Refining an antibody against an HPr domain-containing protein

The surface this antibody covers is built from helices and neighboring loops of an HPr domain-containing protein from Planctomycetales. It is largely acidic, with a few basic side chains and some nonpolar ones set among the glutamates.

Target sequence: METGNQPKATRAVEVKNPQGLHLRPGEAFARTASEFKSTIEVISGDRRVDGKSLLDIATLGASQGTQLEIEAHGPDAEVAVEVLAKIVETTSVDELTKEP

Starting antibody Fv: VH: QVQLTESGPGLVAPSQSLSITCTVSGFSLTHYDIHWVRQPPGKGLEWLVVITQDGSPYYNSALKSRLSISKDNSKSQVFLKMNSLQTDDTAMYYCARLNLKTYWGQGTTLTVSS VL: DIELTQSPATLSVTPGDSVSLSCRASQSVSLFLHWYQQKSHESPRLLIKYAKTLVSGIPSRFSGSGSGTDFTLSINSVETEDFGMYFCQQDYETPYTFGGGTKLEIK

Computed backbone of the complex, before any changes:
């Protein structure tokens, strides 16, 4: 066991974007994940992919309604899972930034 | 180096319009959102609007009817307009890049007085 | 709109004291709460992002805690350069909002 310098965080989330984690939502996820120091994985059933890889996210094929788990290890893990979960749970660009 | 610089009219009469420009350097407007925030003298900060990297605007609901924002990516400029100015619009106006790293301009003072 | 309420409005302290500043949100903002410092005639300076993450270059005497609706900024052993205004800010949903601020002043 490592000596505790690798915080772990996980967040279960439902894909709410009608196009799933394809196209713009998948690009936004991978780009945002790449800004964190933590390693990021996305779990869908038996599949576990690199959350920083656009190709991996695209191949996951997560559609609207899919339950995912976001897992992070590193110094910013807790923030990373919450920021990324918000991307997955937001239905559109308009919903991401909500216009009042 | 990342830099944002506001420029505006300084003094404007009531009922007129504000036009202020944020000129950025050290980054591309196609990669980052730009926010406008104001601060009346001796008071707190009020968020006004963001223009996203793709050009979509999202406005403070209380001011939405009087605000508009646009940008010119090739000139590295963001433009804020506010109509129907009143004396309580007197404030320091800042443009800022507010994500993982934050950068604020120095601000430009607007005084609305007759 | 999400309202952020900061308390107290003013803290008068002597350098070397330790202080805590409160920010309460009218609804949950998860970890999407940030703390700024503003000195007279200066632009705001980000201290803490996402409730707890110390910004690079900010002294370790600053720390943040909380999630959801209740957040705290702590300063361990206040230094003379720390006097000024402190604001919390949420970016959980638009319109983004700031708290009214806490003034940290010398006793």
């Amino acid at each position: 066991m490592e000596t505790g310098n690798q915080p772990k965080a996980t967040r279960a989330v439902e894909v709410k974007n009608p196009q799933g984690l394809h196209l713009r939502p998948g690009e936004a996820f991978a780009r945002t994940a790449s800004e964190f120091k933590s390693t990021i994985e996305v779990i869908s059933g038996d599949r576990r992919v690199d959350g920083k890889s656009l190709l991996d996210i695209a191949t996951l094929g997560a559609s609207q309604g899919t339950q995912l788990e976001i897992e992070a290890h590193g110094p910013d893990a807790e923030v990373a899972v919450e920021v990324l979960a918000k991307i997955v749970e937001t239905t559109s660009v308009d919903e991401l930034t909500k216009e009042p | 180096q990342v830099q944002l610089t506001e420029s505006g009219p300084g003094l404007v009469a009531p009922s007129q319009s504000l036009s202020i420009t944020c000129t950025v350097s050290g980054f591309s407007l196609t990669h980052y959102d730009i926010h406008w925030v104001r601060q009346p003298p001796g008071k707190g900060l009020e968020w006004l609007v963001v223009i996203t990297q793709d050009g979509s605007p999202y406005y403070n609901s209380a001011l939405k009817s009087r605000l508009s924002i646009s940008k010119d990516n090739s000139k590295s400029q963001v433009f804020l307009k506010m109509n129907s100015l009143q004396t309580d619009d007197t404030a320091m106006y800042y443009c800022a890049r507010l994500n993982l790293k934050t950068y604020w301009g120095q601000g430009t003072t607007l005084t609305v007085s007759s | 709109d999400i309202e952020l309420t900061q308390s107290p409005a003013t803290l008068s302290v002597t350098p070397g004291d330790s202080v805590s500043l409160s920010c309460r949100a009218s609804q949950s903002v998860s970890l999407f709460l940030h703390w700024y410092q503003q000195k007279s005639h200066e632009s705001p300076r980000l201290l803490i992002k996402y409730a707890k993450t110390l910004v690079s270059g900010i002294p370790s005497r600053f720390s943040g805690s909380g999630s959801g609706t209740d957040f705290t900024l702590s300063i361990n052993s206040v230094e003379t350069e720390d006097f000024g205004m402190y604001f919390c800010q949420q970016d959980y949903e638009t319109p983004y909002t700031f708290g009214g601020g806490t003034k940290l002043e010398i006793k």

Antibody residues carry HC for the heavy chain or LC for the light chain, and residues with neither label belong to the target. Numbering is sequential along each chain. Every structure and every reported effect on binding is a computational prediction, not an experimental measurement. Each variant is made from, and compared with, the best design so far, called the reference.

At the start, the light chain supplies most of the contacts. LC Leu31, LC Phe32, LC Tyr50, LC Lys52 and LC Tyr92 line the target helix from Glu78 to Lys86. HC Leu100 rests against Glu35, and HC Lys64 forms a salt bridge with Glu99.

The first variant combines HC Tyr59Ala and LC Lys52Asn. The tyrosine only grazes Glu99, while the lysine pairs with Glu78. The calculation disfavors the variant and cannot place it reliably on the target. Losing a positive charge beside an acidic helix is a plausible cause, although the two changes are not separated.

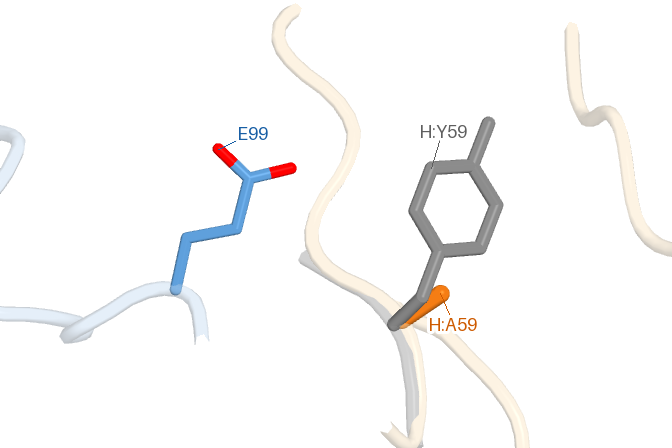
HC Tyr59Ala is laid onto the reference pose near Glu99, with the old side chain gray, the new one orange and the target blue. In every panel, a dashed line is a polar contact in that particular model; the text follows the consensus of the predictions, so the two can differ.

Next come HC Ile34Val, at a position with no lasting target contact, and LC Thr53Leu, where the threonine brushes Val79. This pair is favored and becomes the reference. The pose shifts, and LC Leu53 in CDR-L2 lies against Asp76 and Val79, while HC Val34 still makes no steady contact. A longer nonpolar side chain probably covers Val79 better, though the heavy-chain change may help indirectly.

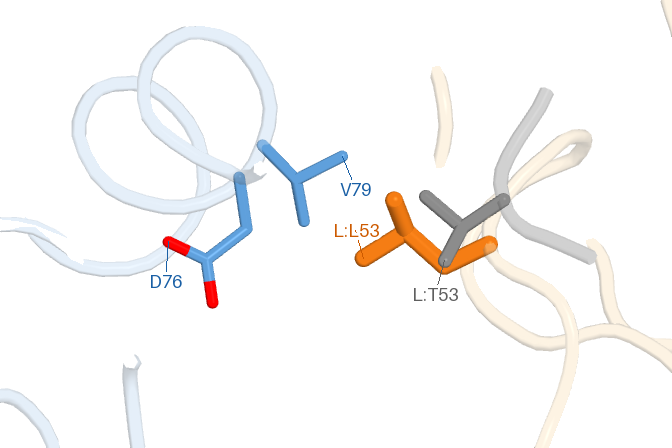
LC Thr53Leu is shown with Asp76 and Val79.

HC Tyr58Trp, HC Leu100Val and LC Tyr50Leu alter three contact residues at once. HC Tyr58 touches Val93 and hydrogen-bonds to its backbone, HC Leu100 sits against Thr32, Glu35 and Phe36, and LC Tyr50 covers Val79 and Val83. The combination is strongly disfavored. No dependable pose emerges, so it is only an inference that the two smaller side chains leave gaps or that the tryptophan crowds its site.

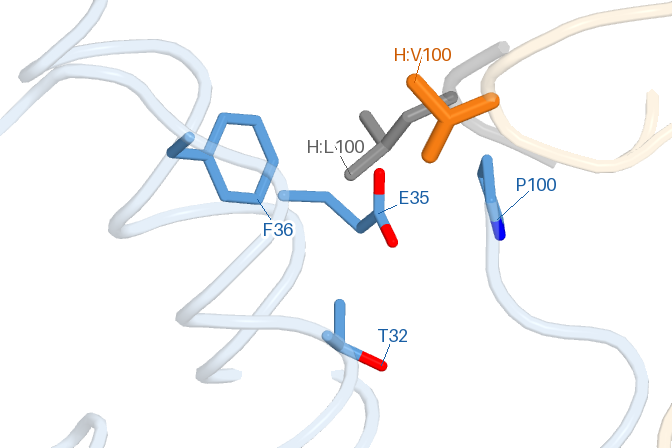
HC Leu100Val appears beside Thr32, Glu35, Phe36 and Pro100.

LC Tyr50Glu changes only the ring that covers Val79 and Val83. The calculation disfavors it heavily and finds no convincing placement. A carboxylate is likely a poor partner for two valines, which cannot replace the water it gives up, and nearby acidic residues may repel it.

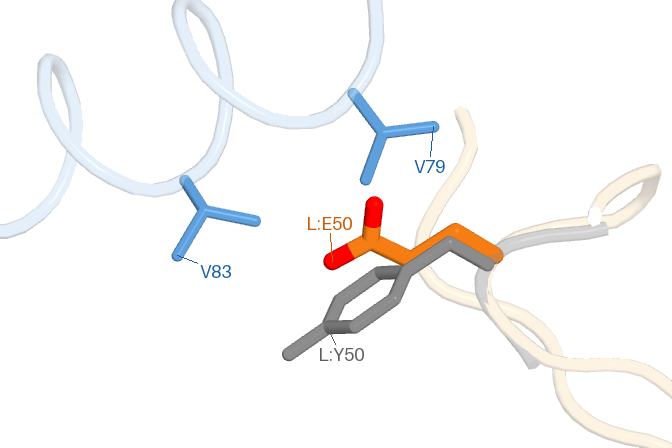
LC Tyr50Glu is laid onto the reference pose beside Val79 and Val83.

LC Tyr50Trp puts a larger aromatic ring over the same two valines. It is disfavored. The tryptophan keeps both contacts and also reaches Phe36, but the antibody moves. LC Leu31 trades Glu78 for Glu82, LC Lys52 loses its salt bridge to Glu78, and LC Tyr92 loses its backbone hydrogen bond to Lys86. The extra bulk seems to cost the neighbors more than it gains locally.

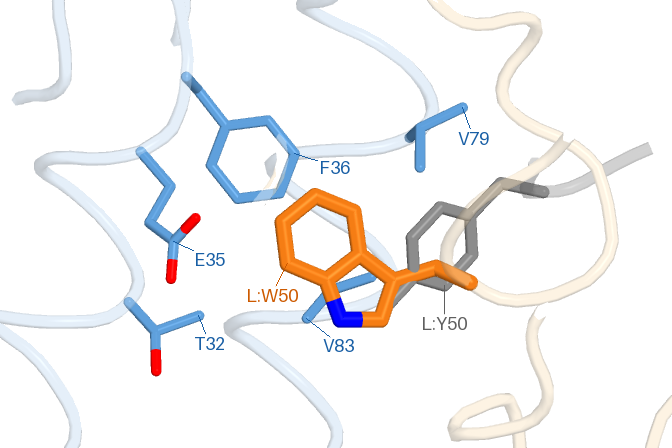
LC Tyr50Trp is drawn with Thr32, Glu35, Phe36, Val79 and Val83.

Another variant joins HC Pro57Lys and HC Tyr59Lys, at positions with no steady contact in the reference, to LC Tyr50Val over Val79 and Val83. It is disfavored by a wide margin, and its pose is uncertain. Valine may be too short to span a patch that seems to suit the size of tyrosine, but the lysines could share the blame.

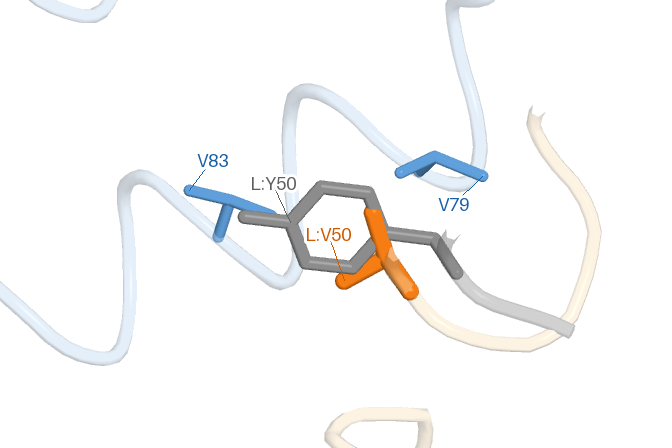
LC Tyr50Val is shown with Val79 and Val83.

HC Tyr58Trp returns alongside LC Phe32Tyr and LC Leu53Phe. HC Tyr58 meets Val93, LC Phe32 meets Val83 and Lys86, and LC Leu53 meets Asp76 and Val79. The calculation strongly disfavors the set and settles on no reliable pose. All three side chains grow, so crowding is a reasonable guess.

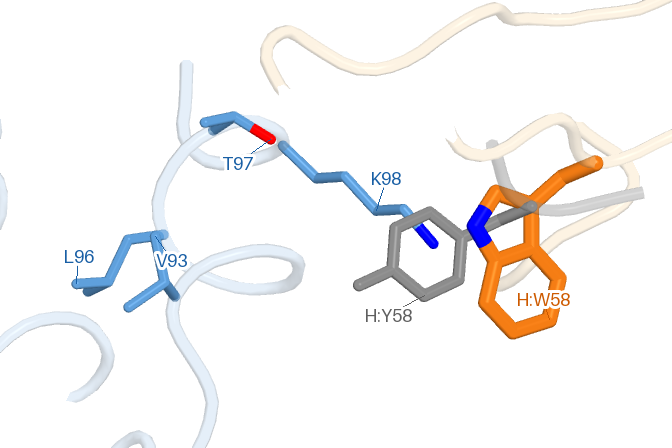
HC Tyr58Trp appears with Val93, Leu96, Thr97 and Lys98.

HC His31Asp replaces a CDR-H1 residue that leans on the target's Arg31 and hydrogen-bonds to it through its own backbone. The result is about even, and the reference stays. The aspartate keeps touching Arg31 and forms a salt bridge, but the backbone bond disappears, as does the contact between LC Leu31 and Glu78. Gains and losses appear to cancel.

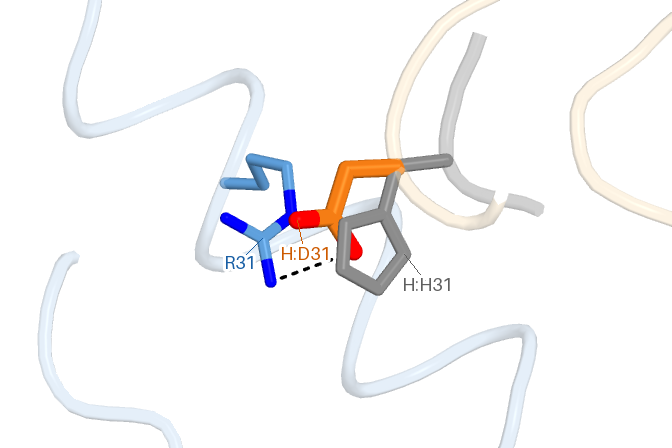
HC His31Asp is shown beside the target's Arg31.

HC Leu100Tyr, LC Tyr50Met and LC Tyr92Trp come together. The first position touches Thr32, Glu35 and Phe36, the second covers Val79 and Val83, and the third lies against Lys86 with a backbone hydrogen bond to it. The variant is strongly disfavored, with no trustworthy pose. Removing the LC Tyr50 ring is again a suspect, but either enlarged side chain could also interfere.

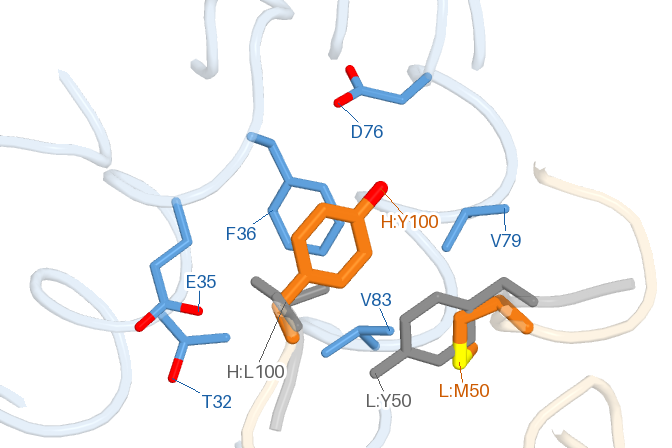
HC Leu100Tyr and LC Tyr50Met are drawn with Thr32, Glu35, Phe36, Asp76, Val79 and Val83.

HC Leu100Arg brings a charge to the CDR-H3 position facing Thr32, Glu35 and Phe36. The calculation has no real preference, so the leucine stays. In a shifted pose, the arginine keeps Glu35, gives up Thr32 and Phe36, and pairs with Glu99, while LC Leu31 gains Glu82. The new interactions seem to repay roughly what the lost packing costs.

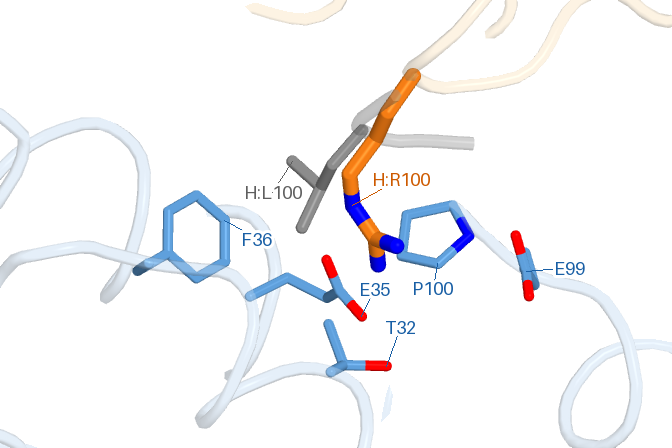
HC Leu100Arg appears with Thr32, Glu35, Phe36, Glu99 and Pro100.

The next variant carries HC Tyr58Asp, HC Leu100Met and LC Ser30Leu. The tyrosine holds Val93, the leucine meets Thr32, Glu35 and Phe36, and the serine skims Glu82. This combination is heavily disfavored. The antibody adopts a different pose, in which HC Met100 touches Glu35 and Phe36, with a backbone hydrogen bond to Glu35, and LC Leu30 just reaches Lys86. HC Asp58 lands near Asp94, so repulsion between like charges may contribute.

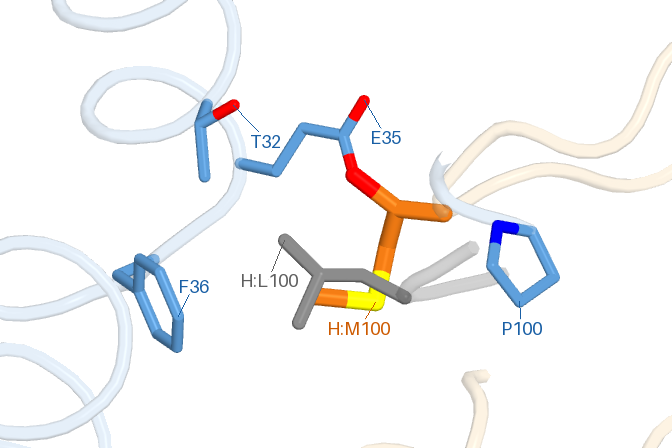
HC Leu100Met is shown with Thr32, Glu35, Phe36 and Pro100.

LC Ser30Tyr, on its own, enlarges the residue that skims Glu82. The calculation strongly disfavors it. The tyrosine finds no steady partner, the pose shifts, and LC Leu31 picks up Glu82. These contacts do not explain so large a penalty.

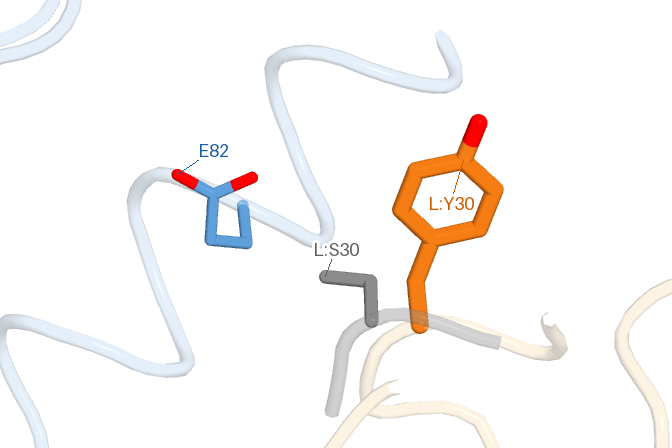
LC Ser30Tyr is drawn near Glu82.

HC Asp33Asn, HC Asn99Gly and HC Thr102Val change three residues that have no steady contact with the target. The trio is favored and is carried forward as the reference. As the pose adjusts, HC Asn33 settles against the target's Glu99 with a backbone hydrogen bond, HC Gly99 lightly touches Glu99 and Pro100, and HC Val102 has no steady partner. Removing a negative charge and trimming a side chain may let the target's acidic tail approach, though no single change can be credited.

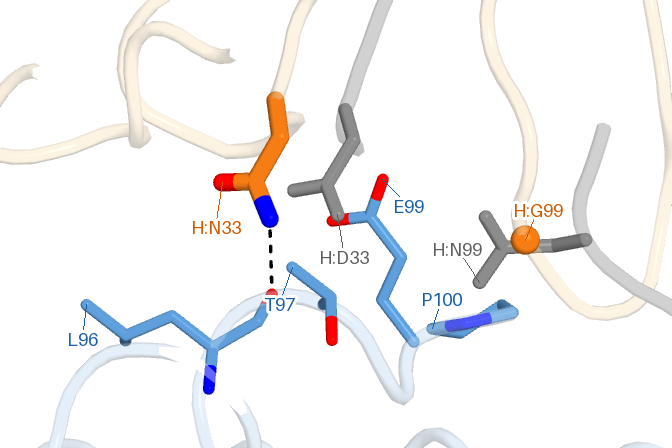
HC Asp33Asn and HC Asn99Gly appear with the target's Leu96, Thr97, Glu99 and Pro100.

HC Tyr32Phe, HC Leu100Phe and LC Leu31Ile follow. In the new reference, HC Tyr32 hydrogen-bonds to Arg31 and touches Glu99. HC Leu100 contacts Thr32, Glu35, Phe36 and Pro100 and bonds backbone to backbone with Glu99, while LC Leu31 spans Glu78, Val79 and Glu82. The calculation disfavors the variant. In the shifted pose, HC Phe32 merely grazes Pro100, HC Phe100 keeps only Glu35 and Phe36, and LC Ile31 loses Glu78. LC Lys52 gains Val79, but LC Phe32 loses Glu82. The missing hydroxyl and the altered shapes probably loosen the fit together.

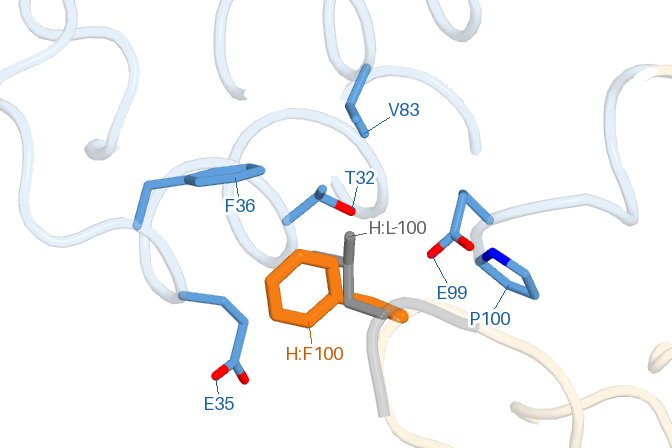
HC Leu100Phe is shown with Thr32, Glu35, Phe36, Val83, Glu99 and Pro100.

HC Gln53Tyr is paired with HC Leu98Asn. The glutamine lies just within reach of Arg24 and Arg31, and the leucine has no lasting partner on the target. The pair is strongly disfavored. HC Tyr53 rests on Arg24 and HC Asn98 finds no partner, while the pose moves and two salt bridges break, HC Asp54 with Arg24 and HC Lys101 with Glu35. HC Leu100 also loses Thr32. These losses appear to outweigh new contacts from LC Lys52 to Val79 and from LC Tyr96 to the backbone of Leu96.

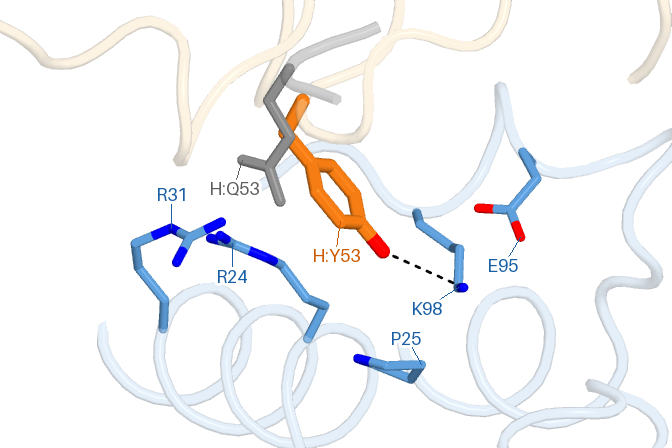
HC Gln53Tyr is drawn with Arg24, Pro25, Arg31, Glu95 and Lys98.

HC Tyr58Ile replaces a CDR-H2 ring that now touches Val93 without its earlier hydrogen bond. The calculation favors the change, and this variant becomes the reference. The isoleucine contacts Leu96 instead. A compact, branched hydrocarbon plausibly suits that leucine, and the tyrosine no longer has a hydrogen bond to the target to lose.

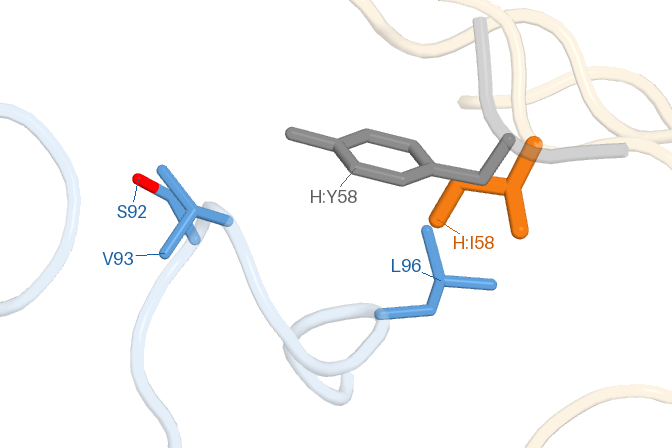
HC Tyr58Ile appears beside Ser92, Val93 and Leu96.

HC Gln53Phe changes only the glutamine at the edge of Arg24 and Arg31. It is disfavored by a large margin. The phenylalanine makes no steady contact, and the pose shifts. HC Tyr32 and HC Arg97 gain interactions with Glu99, but the backbone hydrogen bonds from HC His31 to Arg31 and from HC Asn33 to Glu99 vanish, and HC Val50 leaves Leu96. Together with the tyrosine variant, this suggests that a ring here displaces the surrounding contacts.

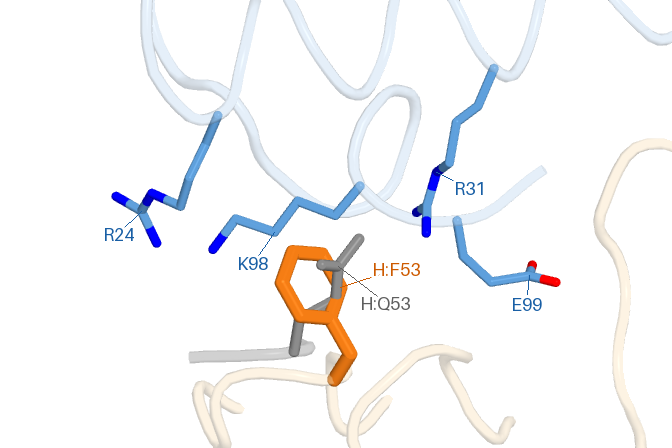
HC Gln53Phe is shown with Arg24, Arg31, Lys98 and Glu99.

The best design overall carries HC Asp33Asn, HC Ile34Val, HC Tyr58Ile, HC Asn99Gly, HC Thr102Val and LC Thr53Leu. The calculation strongly favors it over the start and predicts its interface with confidence.

Final sequence: VH: QVQLTESGPGLVAPSQSLSITCTVSGFSLTHYNVHWVRQPPGKGLEWLVVITQDGSPIYNSALKSRLSISKDNSKSQVFLKMNSLQTDDTAMYYCARLGLKVYWGQGTTLTVSS VL: DIELTQSPATLSVTPGDSVSLSCRASQSVSLFLHWYQQKSHESPRLLIKYAKLLVSGIPSRFSGSGSGTDFTLSINSVETEDFGMYFCQQDYETPYTFGGGTKLEIK

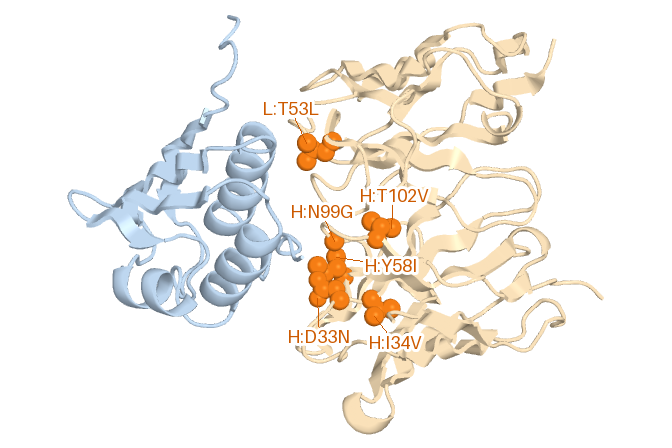
The whole final complex has the target in pale blue, the antibody in pale orange and the side chains that differ from the start as orange spheres.

Against this target, the predictions favor nonpolar cover for the helix bearing Val79 and Val83. LC Tyr50 is central, since every variant replacing it is disfavored, and LC Leu31, LC Phe32 and LC Leu53 extend the cover. On the heavy chain, they favor medium-sized aliphatic residues: HC Val50 and HC Ile58 against Leu96, and HC Leu100 against Thr32, Glu35, Phe36 and Pro100, although arginine does about as well there in an earlier reference.

Around these patches, the favored design matches charges, pairing HC Asp54 with Arg24, HC Lys101 with Glu35, LC Lys52 with Glu78 and LC Asp91 with Lys98. HC His31 and HC Tyr32 hydrogen-bond to Arg31, and LC Tyr92 to Lys86. Near Glu99, neutral HC Asn33 and small HC Gly99 are favored as part of a group of changes.

The predictions argue against an acidic residue at LC position 50, and possibly at HC position 58, and against aromatic rings at HC position 53 or tyrosine at LC position 30. A new contact tends to be favored when it leaves the neighboring salt bridges and hydrogen bonds in place.